The target is a DNA-binding NtrC family response regulator from Alphaproteobacteria.

Target sequence, possibly one domain of the protein: MPAKKVSVVEDEFLLALNLEQTLVQHGWHVMGPVGTVRDALALLQEELPVAAILDVNLGRETVTPVAVHLRERGVPFALASAYAKPEQYGGDILAGAPNAGKPTDTRRLLAILQQFVGPDLTSDRRDSRLQQHVDGTPSKPKAR

Starting minibinder sequence: SEEEELKREVDELFNRLMALAEEHEILKKEAPGSEEMKRVREAFEEVVKEYRRKRNEYYRRFS

Folding the sequences together gives this model.
Amino acid sequence: MPAKKVSVVEDEFLLALNLEQTLVQHGWHVMGPVGTVRDALALLQEELPVAAILDVNLGRETVTPVAVHLRERGVPFALASAYAKPEQYGGDILAGAPNAGKPTDTRRLLAILQQFVGPDLTSDRRDSRLQQHVDGTPSKPKAR
Amino acid sequence: SEEEELKREVDELFNRLMALAEEHEILKKEAPGSEEMKRVREAFEEVVKEYRRKRNEYYRRFS
């Protein structure tokens, strides 16, 4: 099974690399990091992540077209923004997206991502492993 | 092992990216818009493509 992939869109190189390092240390595979709308959309056309982390301000442009693309495809995203109301800067598409802040709070970001993928996905993998090993369940054959 | 060798290559490329990113930060504060800043950004963008390719290979083969 492919690992959980997260797309990172951040134009400040050092912030992007620090974020990637944190995500990899916590079991995520990273798409990117990329710093422009063009590069982000190019990667998203190749495959979709299970979640994305978006900086709202990418210097000469906003991340808004990436957020639109993700929303159209049902991919949840978190913001990494210093703005209290990011939708006033980047448009209504950003309204309601959880914001891990800038500077980004690592624990809050990881909690947001965990909520996006949910315990059910984690439990499903654990259940599949348990099914193969039958390790704590009373062993009654299911084919009665 | 092939995994250890590929991981070393990925880590080396990441370290190069960190160094370029740190240099870019200094230039952004001290010489914004300079030719040096542009060259560092271009080098970063070039190295990140190779890093991403190698990292994604590592994901496919060993993760």

All structures and binding effects described here are model predictions, not experimental findings.

Trial 1 edits the starting binder, our first reference: E to F at position 25, Y to Q at 51 and R to P at 55. E25 rests against target L14, Y51 hydrogen-bonds to target E20, and R55 salt-bridges that glutamate while bonding to the target backbone at G32. Are these edits a help, a hindrance or neither?

Result: A major predicted hindrance, with no reliable binding pose. Proline probably disrupts the second helix as well as removing the salt bridge, though the other edits may share the blame.

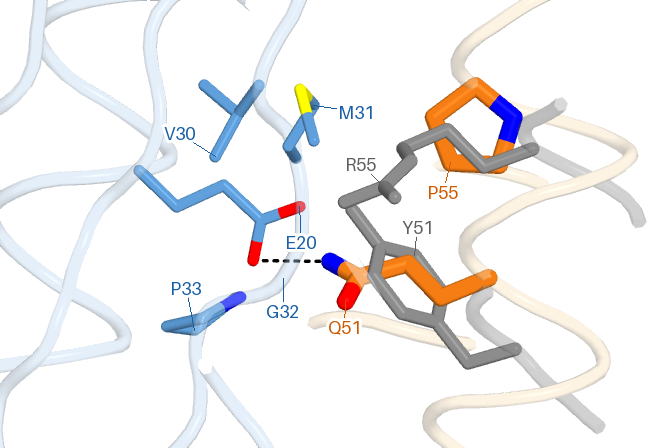
R to P at 55 and Y to Q at 51 near target E20 and G32, with old side chains gray, new ones orange and target residues blue. The close-ups each come from a single predicted structure, whose polar contacts are dashed; the description keeps to bonds found in a majority of the models.

Trial 2 changes L to F at position 17, R to K at 52 and R to Q at 55. Binder L17 meets the target's own L17, R52 grazes target G32 and V34, and R55 holds target E20 and G32. Do these edits weaken binding?

Result: Yes, severely, in the prediction. The binder cannot be placed with confidence. Glutamine lacks the charge to pair with target E20, which is one plausible cause.

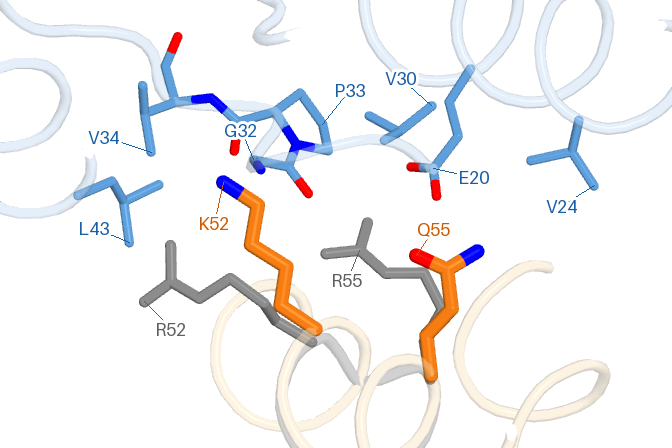
R to K at 52 and R to Q at 55, overlaid on the earlier pose near target E20, G32 and V34.

Trial 3 changes N to H at position 56, a second-helix residue with no lasting target contact. What verdict would you give it?

Result: Unfavourable; predicted binding drops sharply, and no dependable pose emerges. The contacts do not explain this loss.

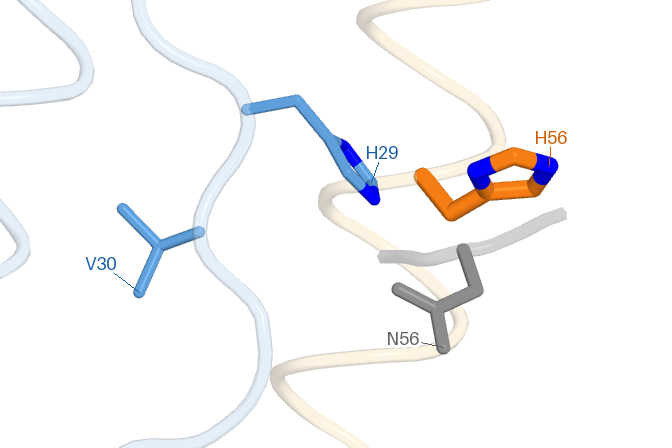
N to H at 56, beside target H29 and V30.

Trial 4 changes L to I at position 17, which touches target L17, and V to W at 48, which has no consistent partner. Does this pair damage binding?

Result: It does; modelled binding suffers badly and the pose is uncertain. Tryptophan may be too bulky, or isoleucine's branching may fit poorly, but neither is tested alone.

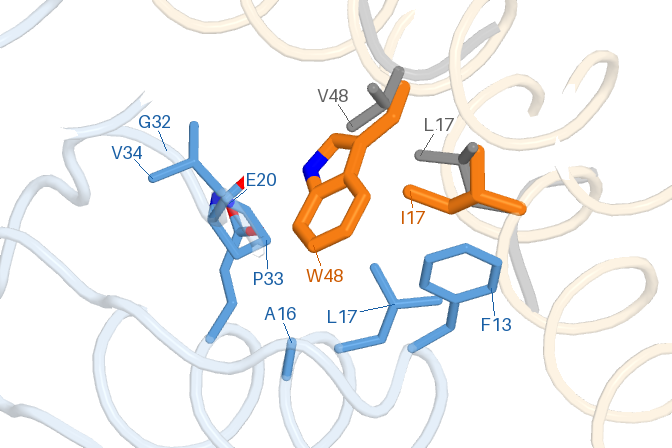
V to W at 48 and L to I at 17, overlaid on the earlier pose near target F13, L17 and P33.

Trial 5 changes K to R at position 38 and R to K at 41. K38 makes no steady contact, while R41 lies against target F13. Would this variant bind better or worse than the reference?

Result: Better, by prediction, and it becomes the reference. K41 still meets target F13, R38 remains unengaged, and binder R52 now settles against target G32. Both edits preserve charge, so a subtle adjustment in fit may be responsible.

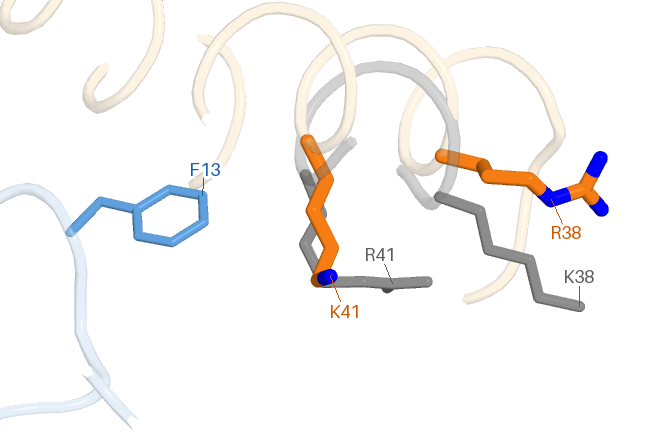
R to K at 41 and K to R at 38, with target F13.

Trial 6 changes F to V at position 14, in the first helix, where the ring covers target L17 and Q21. Does this reduce binding?

Result: Yes, it greatly reduces predicted binding. V14 touches target Q21 but not L17, and binder F44 also loses that leucine. Valine seems too short to complete this hydrophobic cluster, and a new hydrogen bond from binder Y51 to target Q21 does not compensate.

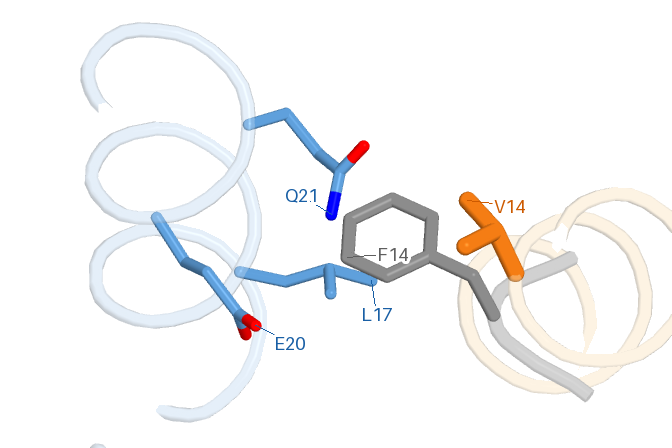
F to V at 14, with target L17, E20 and Q21.

Trial 7 changes R back to K at position 38, which has no regular partner, and Y to K at 51, which leans on target E20 and hydrogen-bonds to it. A help, a hindrance or neither?

Result: A large hindrance in the model. K51 salt-bridges target E20, but the binder shifts and its R52 and Y59 lose hydrogen bonds to the target backbone. A charge pair apparently cannot replace tyrosine's ring and hydroxyl, although the reversal at 38 may contribute.

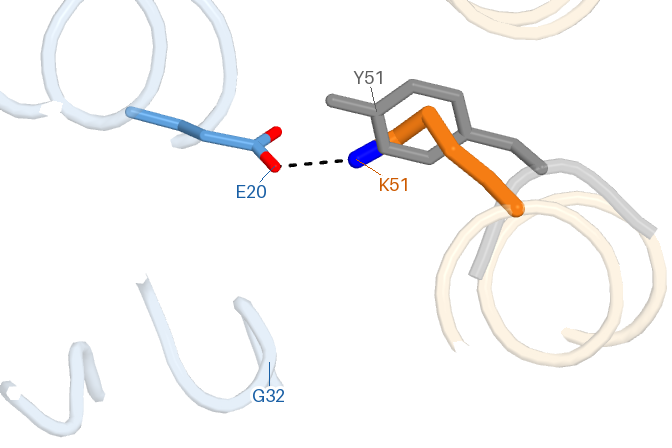
Y to K at 51, with target E20 and G32.

Trial 8 changes F to L at position 14 and F to Y at 44. F14 contacts target L17 and Q21, and F44 spans target F13 and L17. Do these edits weaken binding?

Result: Yes, computed binding is far weaker. L14 keeps the same partners, but the pose moves and Y44 loses target L17. The added hydroxyl may suit this nonpolar patch poorly, though leucine could also be costly.

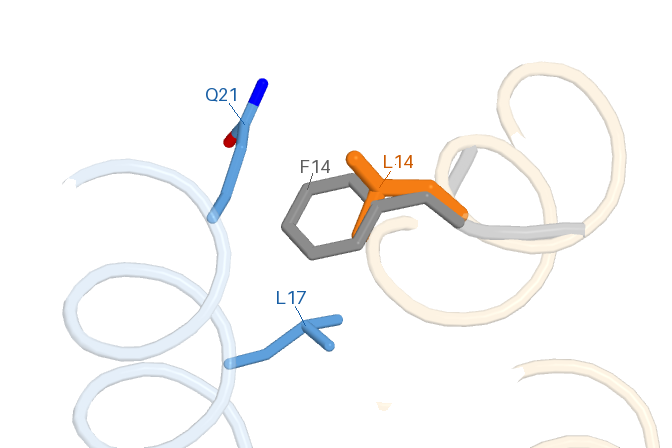
F to L at 14 near target L17 and Q21, with the old binder overlaid on the new pose.

Trial 9 changes F to N at position 14, F to I at 44 and Y to L at 59. The phenylalanines share target L17, while Y59 lies on target H29 and bonds to the target backbone at V30. What is your verdict?

Result: Unfavourable; predicted binding falls steeply, leaving no trustworthy pose. Stripping aromatic rings from both helices probably removes too much packing surface.

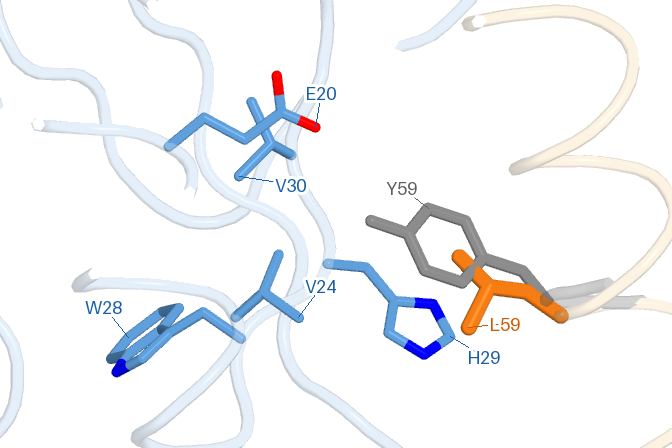
Y to L at 59, overlaid on the earlier pose near target H29 and V30.

Trial 10 changes V to H at position 48, where valine has no stable hold on the target. Does this damage binding?

Result: It doesn't; predicted binding improves, and H48 joins the reference. Histidine packs against target P33, although binder R52 loses its hydrogen bond to that proline's backbone. A medium-sized ring plausibly spans a gap that valine cannot, without tryptophan's bulk.

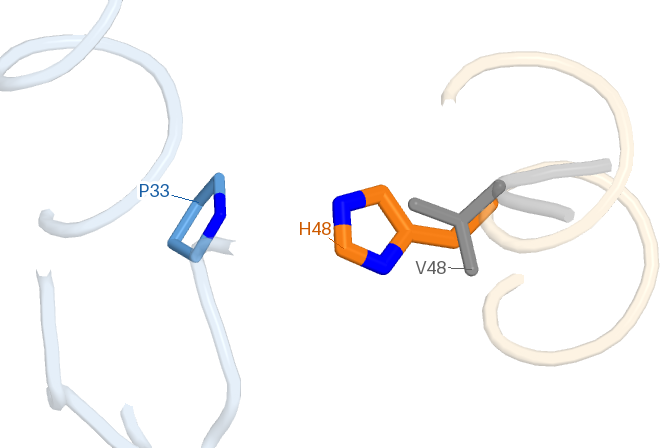
V to H at 48, with target P33.

Trial 11 changes S to Y at position 63, the binder's terminal residue, which just brushes target H29. Would this bind better or worse than the reference?

Result: Worse, according to the model. Y63 makes fuller contact with target H29, and binder E25 no longer sits near the like-charged target E12. Both look helpful, so the contacts leave the decline unexplained.

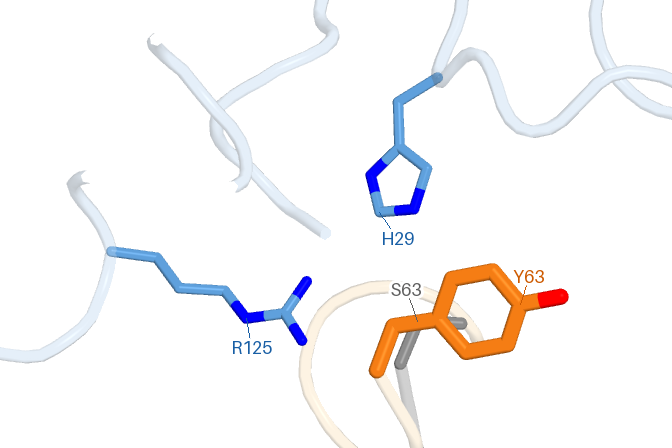
S to Y at 63, with target H29 and R125.

Trial 12 changes F to M at position 14, replacing the ring over target L17 and Q21. Does this reduce binding?

Result: No, predicted binding holds about level, and the reference keeps F14. M14 reaches the same partners, while binder M18 trades target L14 for Q21. Methionine's long nonpolar chain appears to supply the reach that valine lacks.

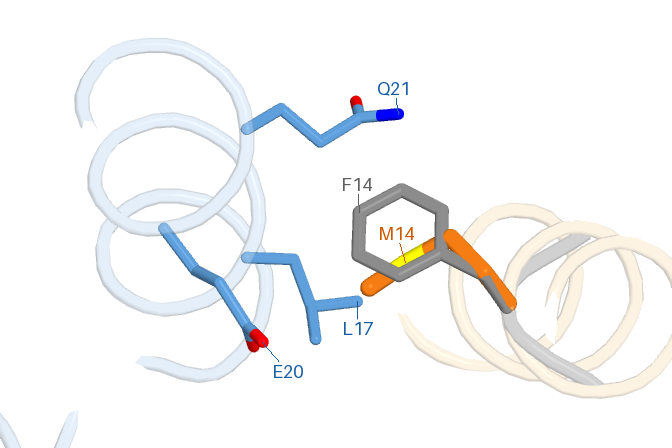
F to M at 14, with target L17, E20 and Q21.

Trial 13 changes F to W at position 14, over target L17 and Q21, and R to F at 52, against target G32. Would you call this a help, a hindrance or neither?

Result: A serious predicted hindrance. W14 adds target E20 to its contacts and F52 adds target P33 and V34, but binder H48 loses that proline. The bulky rings may crowd out better packing, though their effects cannot be separated.

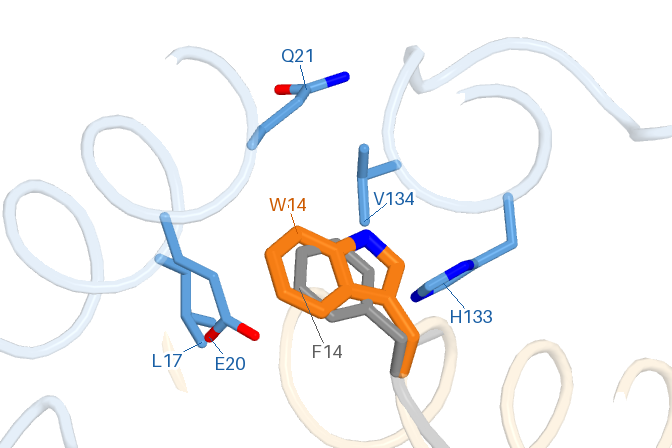
F to W at 14 near target L17, E20 and Q21, with the old binder overlaid on the new pose.

Trial 14 changes F to L at position 14, E to D at 25 and S to T at 63. F14 covers target L17 and Q21, E25 sits near the like-charged target E12, and S63 skims target H29. Do these edits weaken binding?

Result: Yes, they are expected to. L14 keeps its partners, T63 has none, and D25 bonds to the target backbone at F13 and L14. The binder shifts, gaining polar contacts, but its M18, E22 and H48 lose packing on target L17, L14 and P33 respectively. That loss may outweigh the gains.

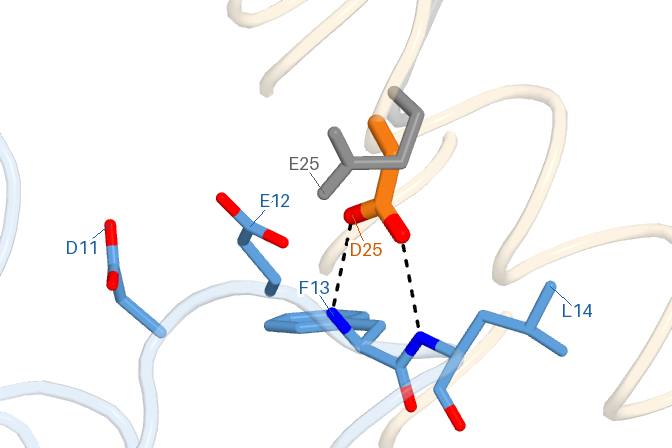
E to D at 25 near target E12, F13 and L14, with the old binder overlaid on the new pose.

Trial 15 changes F to V at position 44, R to L at 52 and R to P at 55. F44 spans target F13 and L17, R52 meets target G32, and R55 links target E20 with the backbone at V30 and G32. What verdict would you give?

Result: Strongly unfavourable; computed binding goes down. In an altered pose, V44 retains only target F13, L52 touches target G32 and V34, and P55 disengages. Losing arginine's bonds and straining the helix are likely contributors.

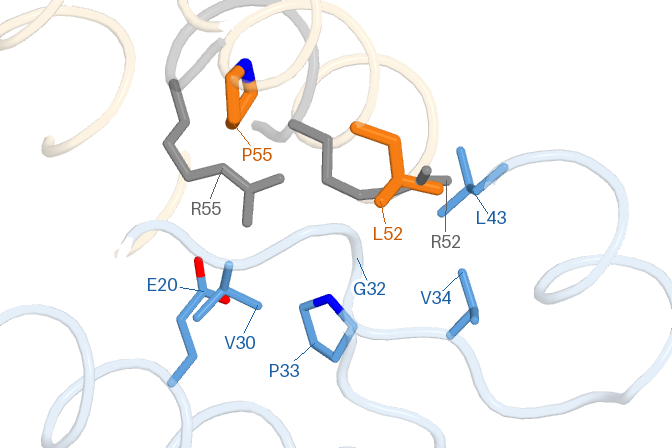
R to L at 52 and R to P at 55, with target E20, V30, G32 and V34.

Trial 16 changes L to R at position 17, E to A at 25 and Y to N at 59. Binder L17 touches target L17, E25 neighbours target E12, and Y59 holds target H29 and V30. Does this combination damage binding?

Result: It does; predicted binding suffers heavily. R17 salt-bridges target E20 and A25 meets target L14, but N59 scarcely reaches target H29. The binder moves and its F14 loses its partners, suggesting that the new charge pair cannot repay the disrupted packing.

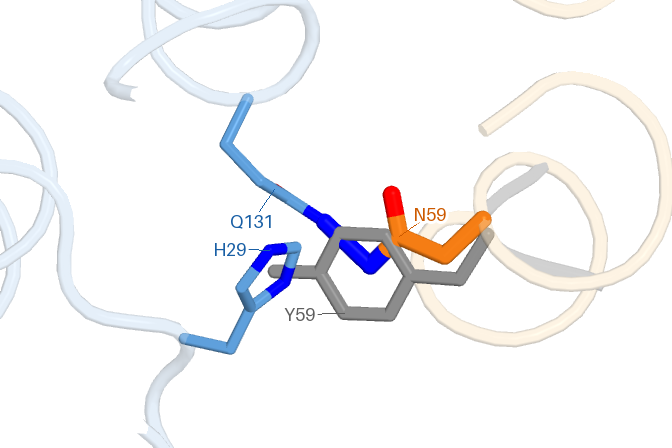
Y to N at 59 near target H29 and Q131, with the old binder overlaid on the new pose.

Trial 17 changes H to Y at position 24, R to M at 52 and N to D at 56. H24 rests on target F13, R52 rests on target G32, and N56 has no firm contact. Would this bind better or worse than the reference?

Result: Better, as modelled, and all three edits carry forward. Y24 and M52 keep their predecessors' partners, and D56 grazes target V30. The pose shifts, with binder H48 exchanging packing on target P33 for a hydrogen bond to its backbone. Less polar side chains at 24 and 52 may suit these surfaces, but no single edit can be credited.

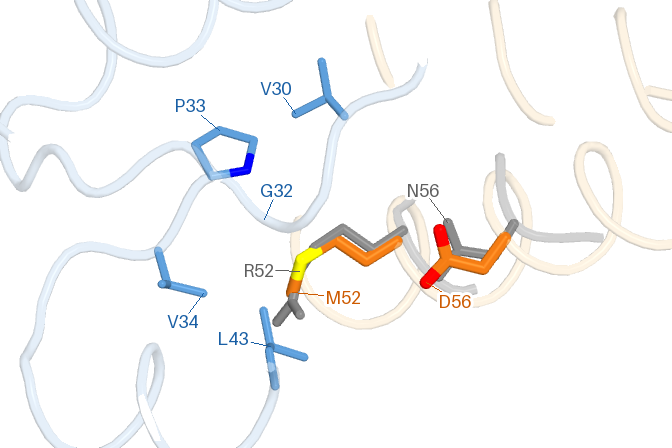
R to M at 52 and N to D at 56, with target V30, G32 and P33.

Trial 18 changes M to A at position 18, which covers target L14 and L17, and R to L at 55, which bonds to target E20, V30 and G32. Does this reduce binding?

Result: Yes, the predicted reduction is large, and no convincing pose remains. Alanine offers little nonpolar surface and leucine cannot make arginine's polar bonds, so both helices may lose their grip.

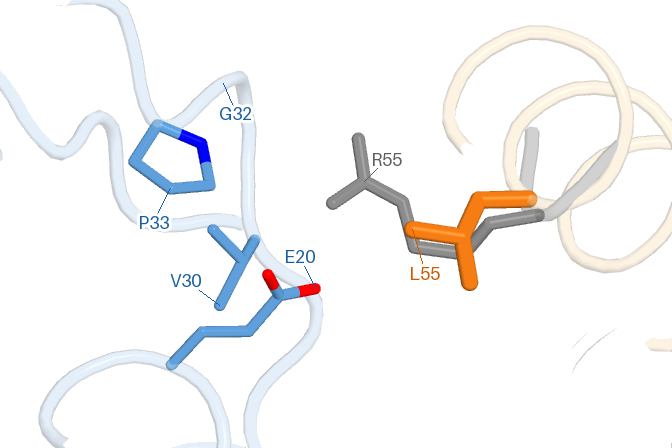
R to L at 55, overlaid on the earlier pose near target E20, V30 and G32.

Trial 19 changes only R to V at position 55, the partner of target E20, V30 and G32. Is this a help, a hindrance or neither?

Result: A major hindrance to predicted binding. V55 touches target V24 instead, the pose moves, and binder Y59 loses its bond to target V30. This isolated edit suggests that arginine's reach, charge and hydrogen bonds anchor the second helix.

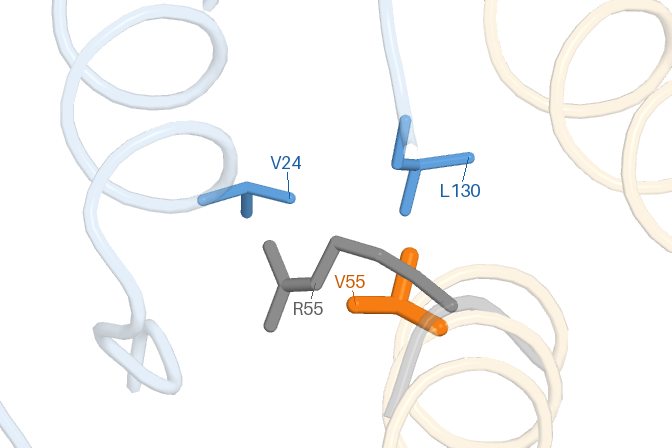
R to V at 55 near target V24 and L130, with the old binder overlaid on the new pose.

The best design is the reference from trial 17, predicted to bind far better than the start, with a confidently modelled interface. It carries H to Y at position 24, K to R at 38, R to K at 41, V to H at 48, R to M at 52 and N to D at 56.

Final sequence: SEEEELKREVDELFNRLMALAEEYEILKKEAPGSEEMRRVKEAFEEVHKEYMRKRDEYYRRFS

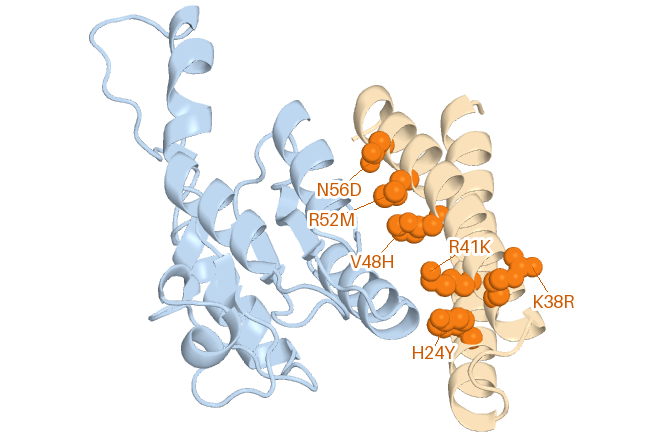
The final complex, with the target pale blue, the binder pale orange and side chains that differ from the start as orange spheres.

The predictions favour a binder that covers the target's helical patch of F13, L14 and L17 with largely nonpolar side chains, here binder F14, L17, M18, A21, Y24 and F44. Position 14 appears to need hydrophobic reach: phenylalanine or methionine serves, while valine falls short.

Beside that patch, they favour arginine at 55 to link target E20 with the backbone at V30 and G32, tyrosine at 51 against target E20, tyrosine at 59 against target H29 and V30, and histidine at 48 to reach target P33. The edits at 24, 38, 41, 52 and 56 are supported only in their combinations.

They disfavour replacing binder R55, or placing histidine at 56 or tyrosine at 63. Less directly, they argue against proline in the second helix and against giving up the rings at 44, 51 and 59. Added salt bridges bring no predicted gain in variants that lose established packing or backbone hydrogen bonds.